Substitutions in a nanobody against a PemK/MazF family toxin

The starting design is a 115-residue nanobody modelled against a type II toxin-antitoxin PemK/MazF family toxin from Planctomycetota.

Target sequence: MPSTTTCKTGDVVLVRFPFTDLTTHKRRPVLVVSPNEFSARHGDIVIVPLTSRAQGREFQLDKWREAGLINPTWLKALIATVAESLVEKRLGSLHPKDEGKVASVLGTLIEAKFIG

Starting nanobody: QVQLQESGGGLVQAGGSLRLSCAVSGITFSNSNVYWYRQAPGKQRELVAIIFLNGSTDYADSAKGRFTISRDNTKNTVYLQMDNLKPEDTAVYYCNAFYNFKDYWGQGTQVTVSS

Modelled complex:
Amino acid sequence: MPSTTTCKTGDVVLVRFPFTDLTTHKRRPVLVVSPNEFSARHGDIVIVPLTSRAQGREFQLDKWREAGLINPTWLKALIATVAESLVEKRLGSLHPKDEGKVASVLGTLIEAKFIG
Amino acid sequence: QVQLQESGGGLVQAGGSLRLSCAVSGITFSNSNVYWYRQAPGKQRELVAIIFLNGSTDYADSAKGRFTISRDNTKNTVYLQMDNLKPEDTAVYYCNAFYNFKDYWGQGTQVTVSS
């Protein structure tokens, strides 16, 4: 039976997930943005992918090293739901100083009238 | 080139203590997270403790309050101090370093806790 990694809101985790390029076996760091209750009820997490490829200053984490990353890191403007079983490893947790950037990025992806 | 070497395992009575060490070479140790896993016979490998590259730590529920993970970046070594040991802690303990999106594993060290 495979080992299961439990994760929490704000965790930075490594997942095996084919995003836009749809390549198999890629492991990518992602930020967990779903509430803990969501994963407990559904066995899924909602994530925002992270990248070391520059995206724009408003997407760059200020405290990427404190979050467990070894290179300057940006949020991608992408949101996805993935099975928690695809989480391979916990790398760290989002630093509180970067929470406002995450909120801003999520606000660009979801129309306010659909939050409610 | 990358080597992880665990030491400090052995036989100990219930209630006793052991300190495991994991010496790491061949990577930039200060840029790695280090994990202790354990695997008892017939069971899945389970996470015991994490020390992140920033020095913060996390523990499995079974280890909280009894185990302490620490690192010494000058010696490239991670320690797992295990206190108040119980028979259910009997397992092979594995050190795992994550560096530059690759996992590196030690060979494991046996911990046996007798009643």
């Amino acid at each position: 039976m495979p080992s299961t990694t439990t994760c929490k809101t704000g965790d930075v985790v490594l997942v095996r997930f084919p995003f836009t390029d749809l390549t198999t076996h890629k492991r990518r760091p992602v930020l967990v943005v779903s509430p803990n209750e969501f994963s407990a009820r559904h066995g899924d997490i909602v994530i925002v992918p992270l990248t070391s490829r520059a995206q724009g200053r408003e997407f760059q984490l200020d405290k990427w090293r404190e979050a467990g990353l070894i290179n300057p890191t940006w949020l991608k403007a992408l949101i996805a739901t993935v099975a928690e079983s695809l989480v391979e490893k916990r790398l760290g947790s989002l630093h509180p100083k970067d929470e406002g950037k995450v909120a801003s990025v999520l606000g660009t992806l979801i129309e306010a009238k659909f939050i409610g | 080139q990358v080597q992880l070497q665990e030491s400090g395992g052995g036989l100990v009575q219930a209630g006793g203590s052991l300190r495991l060490s994991c010496a790491v070479s061949g990577i930039t140790f200060s840029n790695s997270n280090v994990y202790w896993y354990r695997q008892a016979p017939g069971k899945q490998r389970e996470l015991v403790a994490i020390i992140f590259l920033n020095g913060s730590t996390d523990y499995a529920d079974s280890a909280k309050g009894r185990f302490t993970i620490s690192r010494d970046n000058t010696k490239n070594t991670v320690y797992l101090q295990m206190d108040n040991l119980k028979p259910e802690d009997t397992a092979v303990y594995y050190c795992n370093a994550f560096y530059n999106f690759k996992d590196y594993w030690g060979q494991g060290t046996q911990v046996t806790v007798s009643s």

All structures and outcomes here are computed rather than measured, and real binding may differ. Numbering is sequential along each chain and follows no antibody scheme.

The nanobody sits across a target strand carrying Lys89, Arg90 and Leu91. Binder Tyr35, Phe52 and Phe98 lie against it, while Asn33 and Tyr35 hydrogen-bond to its backbone. Binder Asp58 pairs with target Arg90, and binder Asp103 with target Arg27 and Lys89. CDR1 and CDR2 also reach the target's Arg65 to Ile70 stretch. Each mutant is compared with the parent, the best design so far.

Following D103L, the predicted complex is far less stable. Leucine cannot replace the salt bridges from this CDR3 aspartate to target Arg27 and Lys89, which suggests the charge is an anchor.

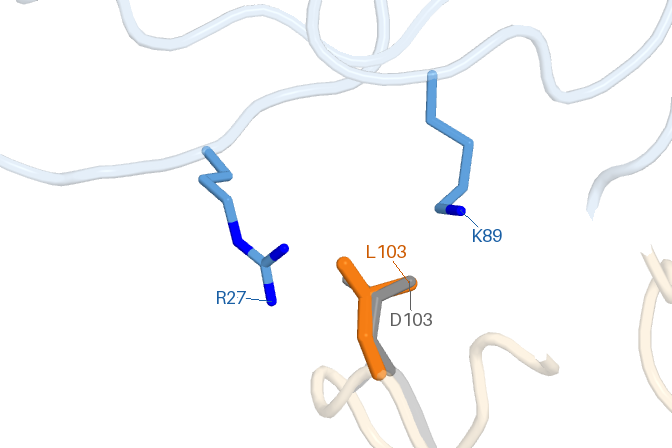
D103L overlaid on the parent pose near target Arg27 and Lys89, with the old side chain gray, the new one orange and target residues blue. Dashes in these pictures mark polar contacts in a single prediction; a bond that most other predictions lack is treated as absent in the text.

N31R/F52Y/F101Y greatly reduces predicted binding. Binder Asn31 hydrogen-bonds to target Arg65, which may repel an arginine. The tyrosines add hydroxyls where phenylalanines meet target Leu91, Leu14 and Pro29. The individual effects cannot be separated.

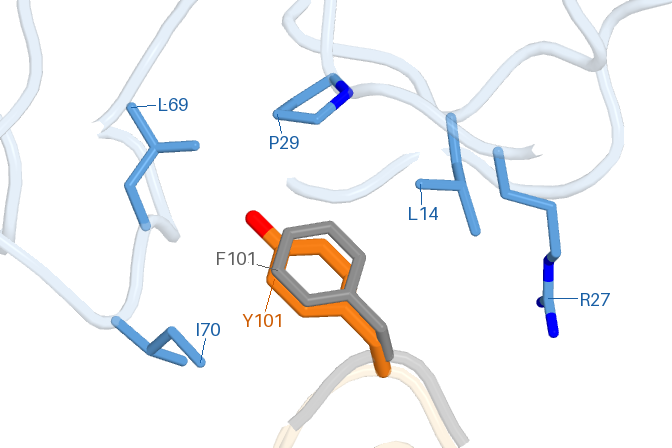
F101Y with target Leu14, Arg27 and Pro29.

The computed effect of N31S on target engagement is a reduction. Serine is probably too short to keep both the hydrogen bond to target Arg65 and the contact with Ile70 that this CDR1 asparagine makes.

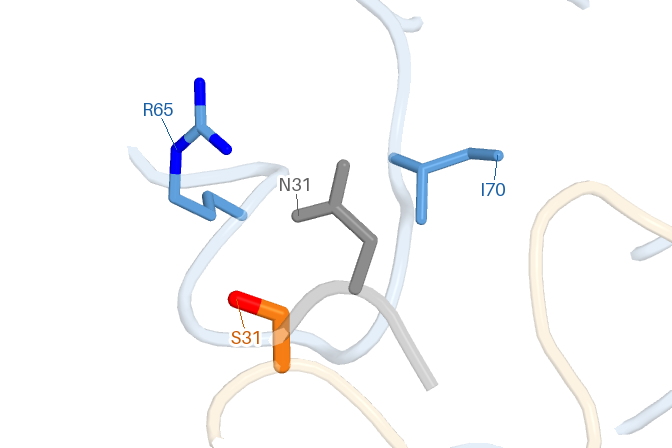
N31S with target Arg65 and Ile70.

Set against the parent, N100F is predicted to bind worse. Asn100 in CDR3 only grazes target Ile70, and a bulky ring may not fit there. The mutant has no reliable placement to confirm this.

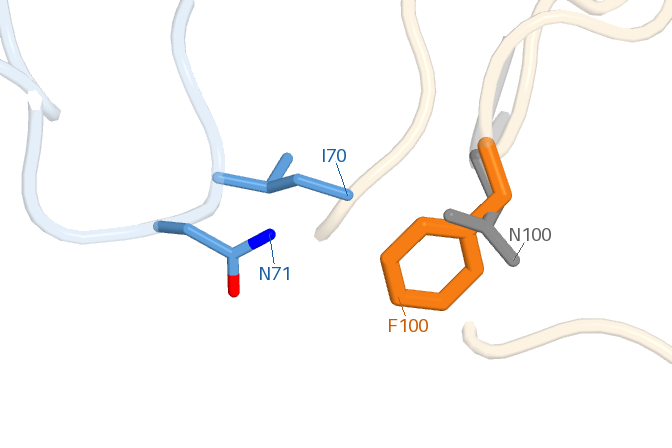
N100F with target Ile70 and Asn71.

Introduced into the parent, F98Y produces a large loss in predicted binding. Phe98 in CDR3 nestles among target Leu14, Lys89 and Leu91, a largely nonpolar setting where a hydroxyl is probably costly to bury.

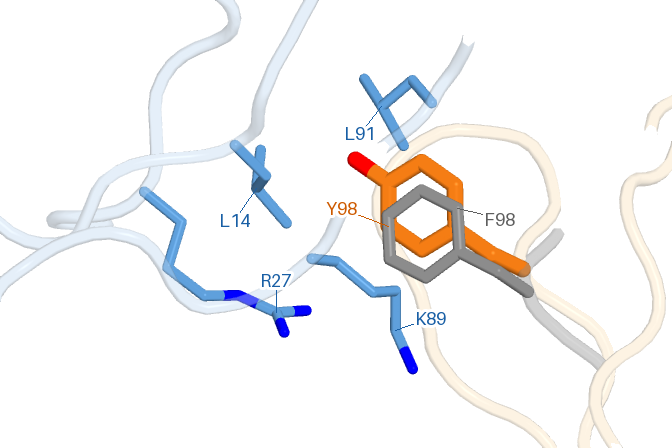
F98Y with target Leu14, Arg27, Lys89 and Leu91.

After Y35E/F52R/L53M, the modelled complex is much less stable. Two binder rings covering the target strand become charged, and the leucine against target Arg65 and Gly68 becomes a more flexible methionine. Lost aromatic packing is a plausible cause, though no substitution is isolated.

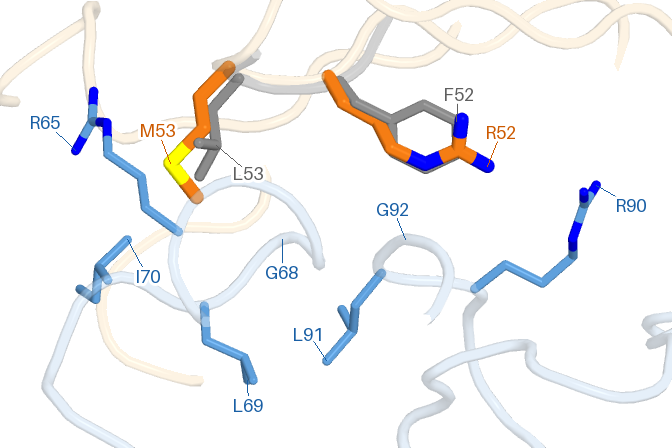
F52R/L53M overlaid on the parent pose near target Arg65, Gly68 and Arg90 to Gly92.

I50R sharply reduces expected binding. Ile50 in CDR2 just brushes target Arg90, so arginine would put a longer, like-charged side chain beside it. Repulsion or crowding may follow.

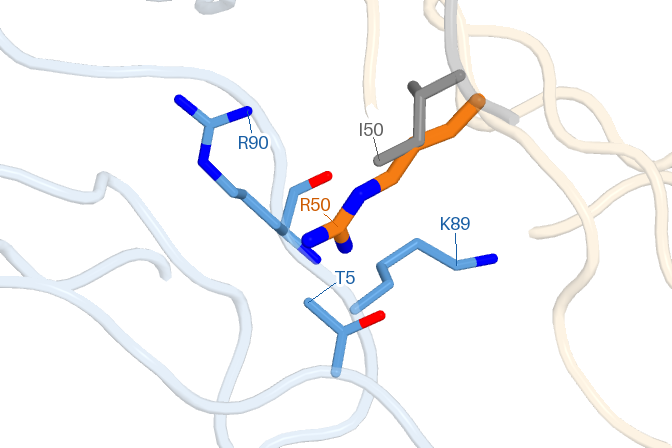
I50R with target Thr5, Lys89 and Arg90.

For I50H/N54L/D103N, predicted engagement falls far below the parent's. Histidine changes the binder surface near target Arg90, leucine removes an amide where binder Asn54 bonds to the target Glu66 backbone, and asparagine neutralizes the partner of target Arg27 and Lys89. The result agrees with D103L, but all three may contribute.

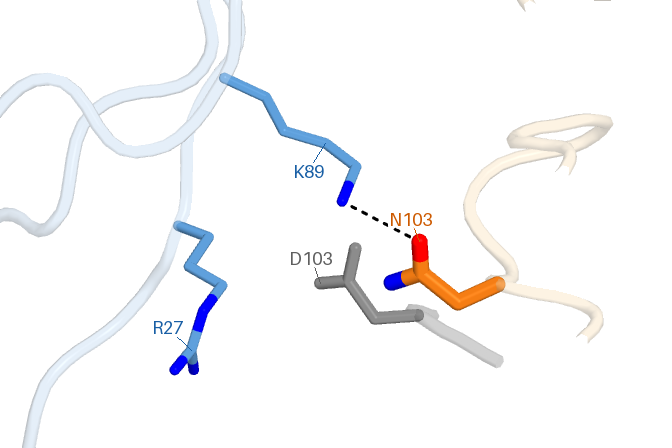
D103N with target Arg27 and Lys89.

Compared with the parent, F52Q/F101P/D103A is computed to bind far worse. It removes the rings against the target strand and target Leu14 and Pro29, along with the CDR3 salt bridges. Proline may also distort the backbone that bonds to target Arg27.

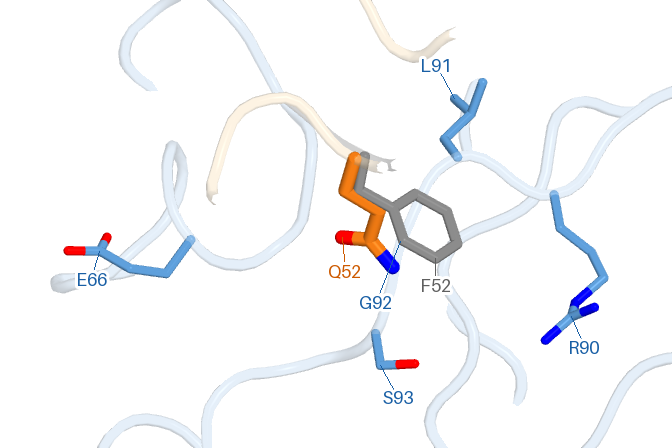
F52Q overlaid on the parent pose near target Arg90, Leu91 and Gly92.

Placed in the parent, F98W brings a steep loss in modelled binding. Tryptophan may be too large for the space between target Leu14, Lys89 and Leu91. Together with F98Y, this suggests a close fit around phenylalanine.

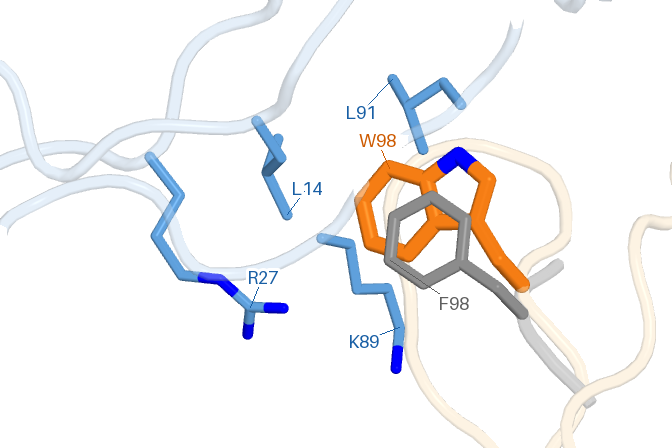
F98W with target Leu14, Arg27, Lys89 and Leu91.

Following Y35P, the complex is expected to be far less stable. Binder Tyr35 rests on target Lys89 and hydrogen-bonds to the Arg90 backbone. Proline lacks both ring reach and hydroxyl, and may disrupt the binder's own strand.

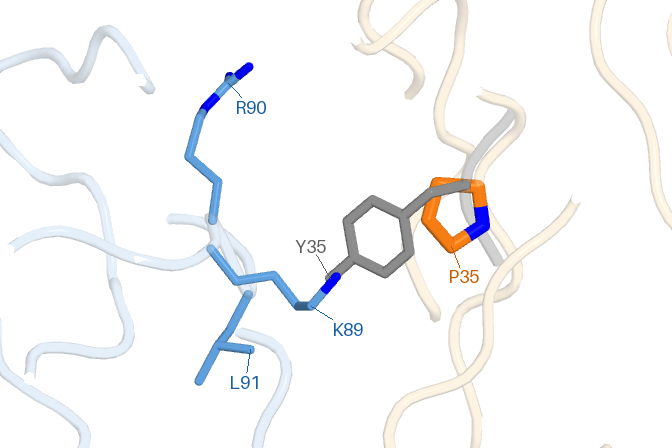
Y35P overlaid on the parent pose near target Lys89, Arg90 and Leu91.

S30Q/D58F/N100I lowers predicted binding greatly. Phenylalanine cannot keep the salt bridge from binder Asp58 to target Arg90. That is a likely cost, although binder Ser30, whose backbone bonds to target Arg65, and binder Asn100, beside target Ile70, change too.

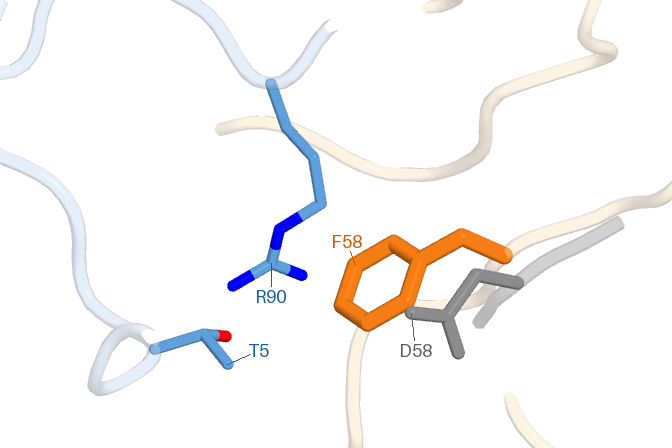
D58F with target Thr5 and Arg90.

The modelled effect of N96Y is much weaker engagement. The small amide of binder Asn96 hydrogen-bonds to target Lys89. Tyrosine probably crowds a lysine already surrounded by binder Tyr35, Phe98 and Asp103.

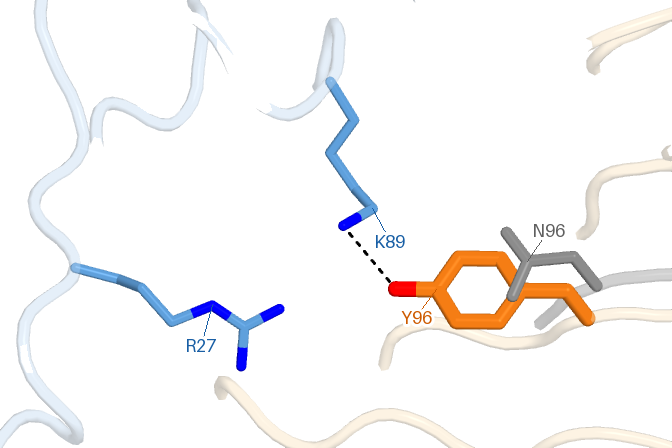
N96Y with target Arg27 and Lys89.

Against the parent, still the starting design, Y35Q/D58E/F98W is predicted to bind far worse. Glutamine removes the ring on target Lys89, and glutamate lengthens the acid facing target Arg90. F98W alone is already very costly, so little can be inferred about the other two.

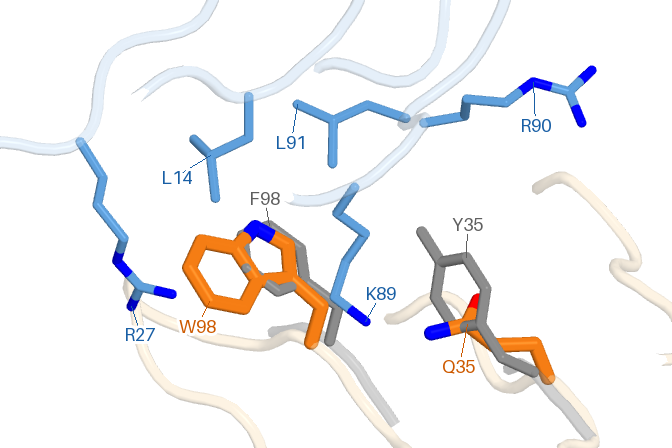
Y35Q/F98W overlaid on the parent pose near target Leu14 and Lys89 to Leu91.

Introduced into the parent, F101E produces a gain in predicted binding. This CDR3 position gives up its packing against target Leu14 and Pro29 and its backbone hydrogen bond to Arg27, which the glutamate only skims. Elsewhere, binder framework Tyr37 gains a hydrogen bond to target Lys89. An acid may suit this basic surface, or the binder may settle differently, but the local contacts do not explain the gain. This mutant becomes the parent.

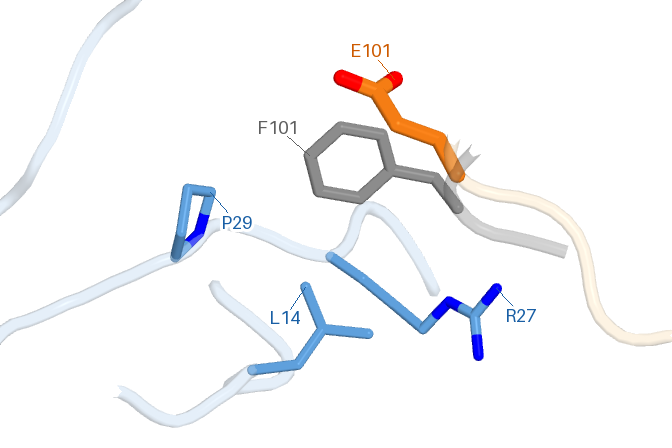
F101E with target Leu14, Arg27 and Pro29.

Following N31D/L53F/N100D, the predicted complex is more stable. Binder Asp31 turns the hydrogen bond with target Arg65 into a salt bridge and stays against Ile70. Binder Phe53 keeps the leucine's contacts with target Arg65 and Gly68 and extends to Ile70, which binder Asp100 now also meets more fully. Binder Asp61 picks up target Ser3, while binder Ser30 and Asn54 lose their hydrogen bonds to the target. Charge pairing and wider coverage of Ile70 plausibly outweigh those losses, though no single substitution can be credited. All three are carried forward.

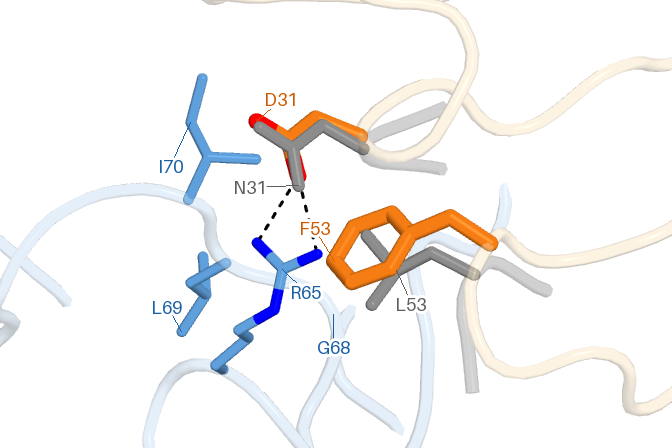
N31D/L53F with target Arg65, Gly68, Leu69 and Ile70.

E101L improves expected binding relative to this parent. Binder Glu101 by now makes a backbone hydrogen bond to target Arg27. Leucine keeps it and adds packing against target Pro29, while the contact between binder Asp61 and target Ser3 disappears. A nonpolar side chain smaller than phenylalanine may reach the proline while letting the loop sit comfortably. The substitution is kept.

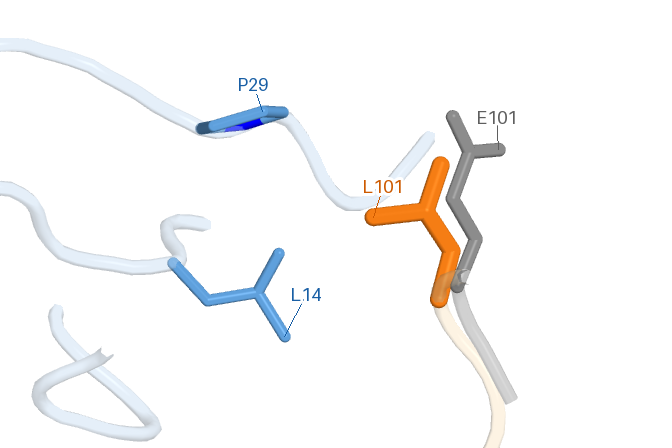
E101L with target Leu14 and Pro29.

The best design overall is N31D/L53F/N100D/F101L relative to the start. It is predicted to bind far better than the starting nanobody, with moderate confidence in its interface.

Final nanobody: QVQLQESGGGLVQAGGSLRLSCAVSGITFSDSNVYWYRQAPGKQRELVAIIFFNGSTDYADSAKGRFTISRDNTKNTVYLQMDNLKPEDTAVYYCNAFYDLKDYWGQGTQVTVSS

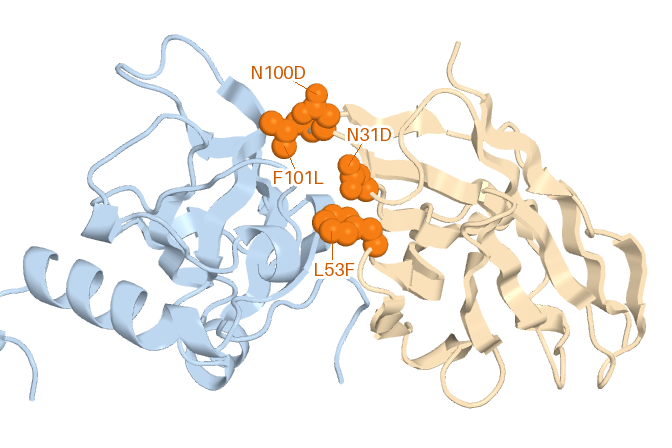
The final complex, with the target pale blue, the binder pale orange and side chains that differ from the start as orange spheres.

The predictions favor a binder that covers the target's Lys89 to Gly92 strand with well-fitted rings: Tyr35, Phe52 and Phe98, the last tolerating neither tyrosine nor tryptophan. Around these, binder Asn33 bonds to the target backbone, and binder Tyr37 and Asn96 bond to target Lys89. Acids answer the target's positive charges, with binder Asp103 facing Arg27 and Lys89, Asp58 facing Arg90, and Asp31 facing Arg65.

At the edges, the predictions favor binder Leu101 against target Pro29, and binder Phe53, Tyr99 and Asp100 around target Ile70. Support for Asp31, Phe53 and Asp100 comes only as a set, and Tyr99 is untested. The changes to avoid are removing the acids or central rings, placing arginine beside target arginines, shortening position 31 to serine, and adding bulk at binder positions 96, 98 or 100.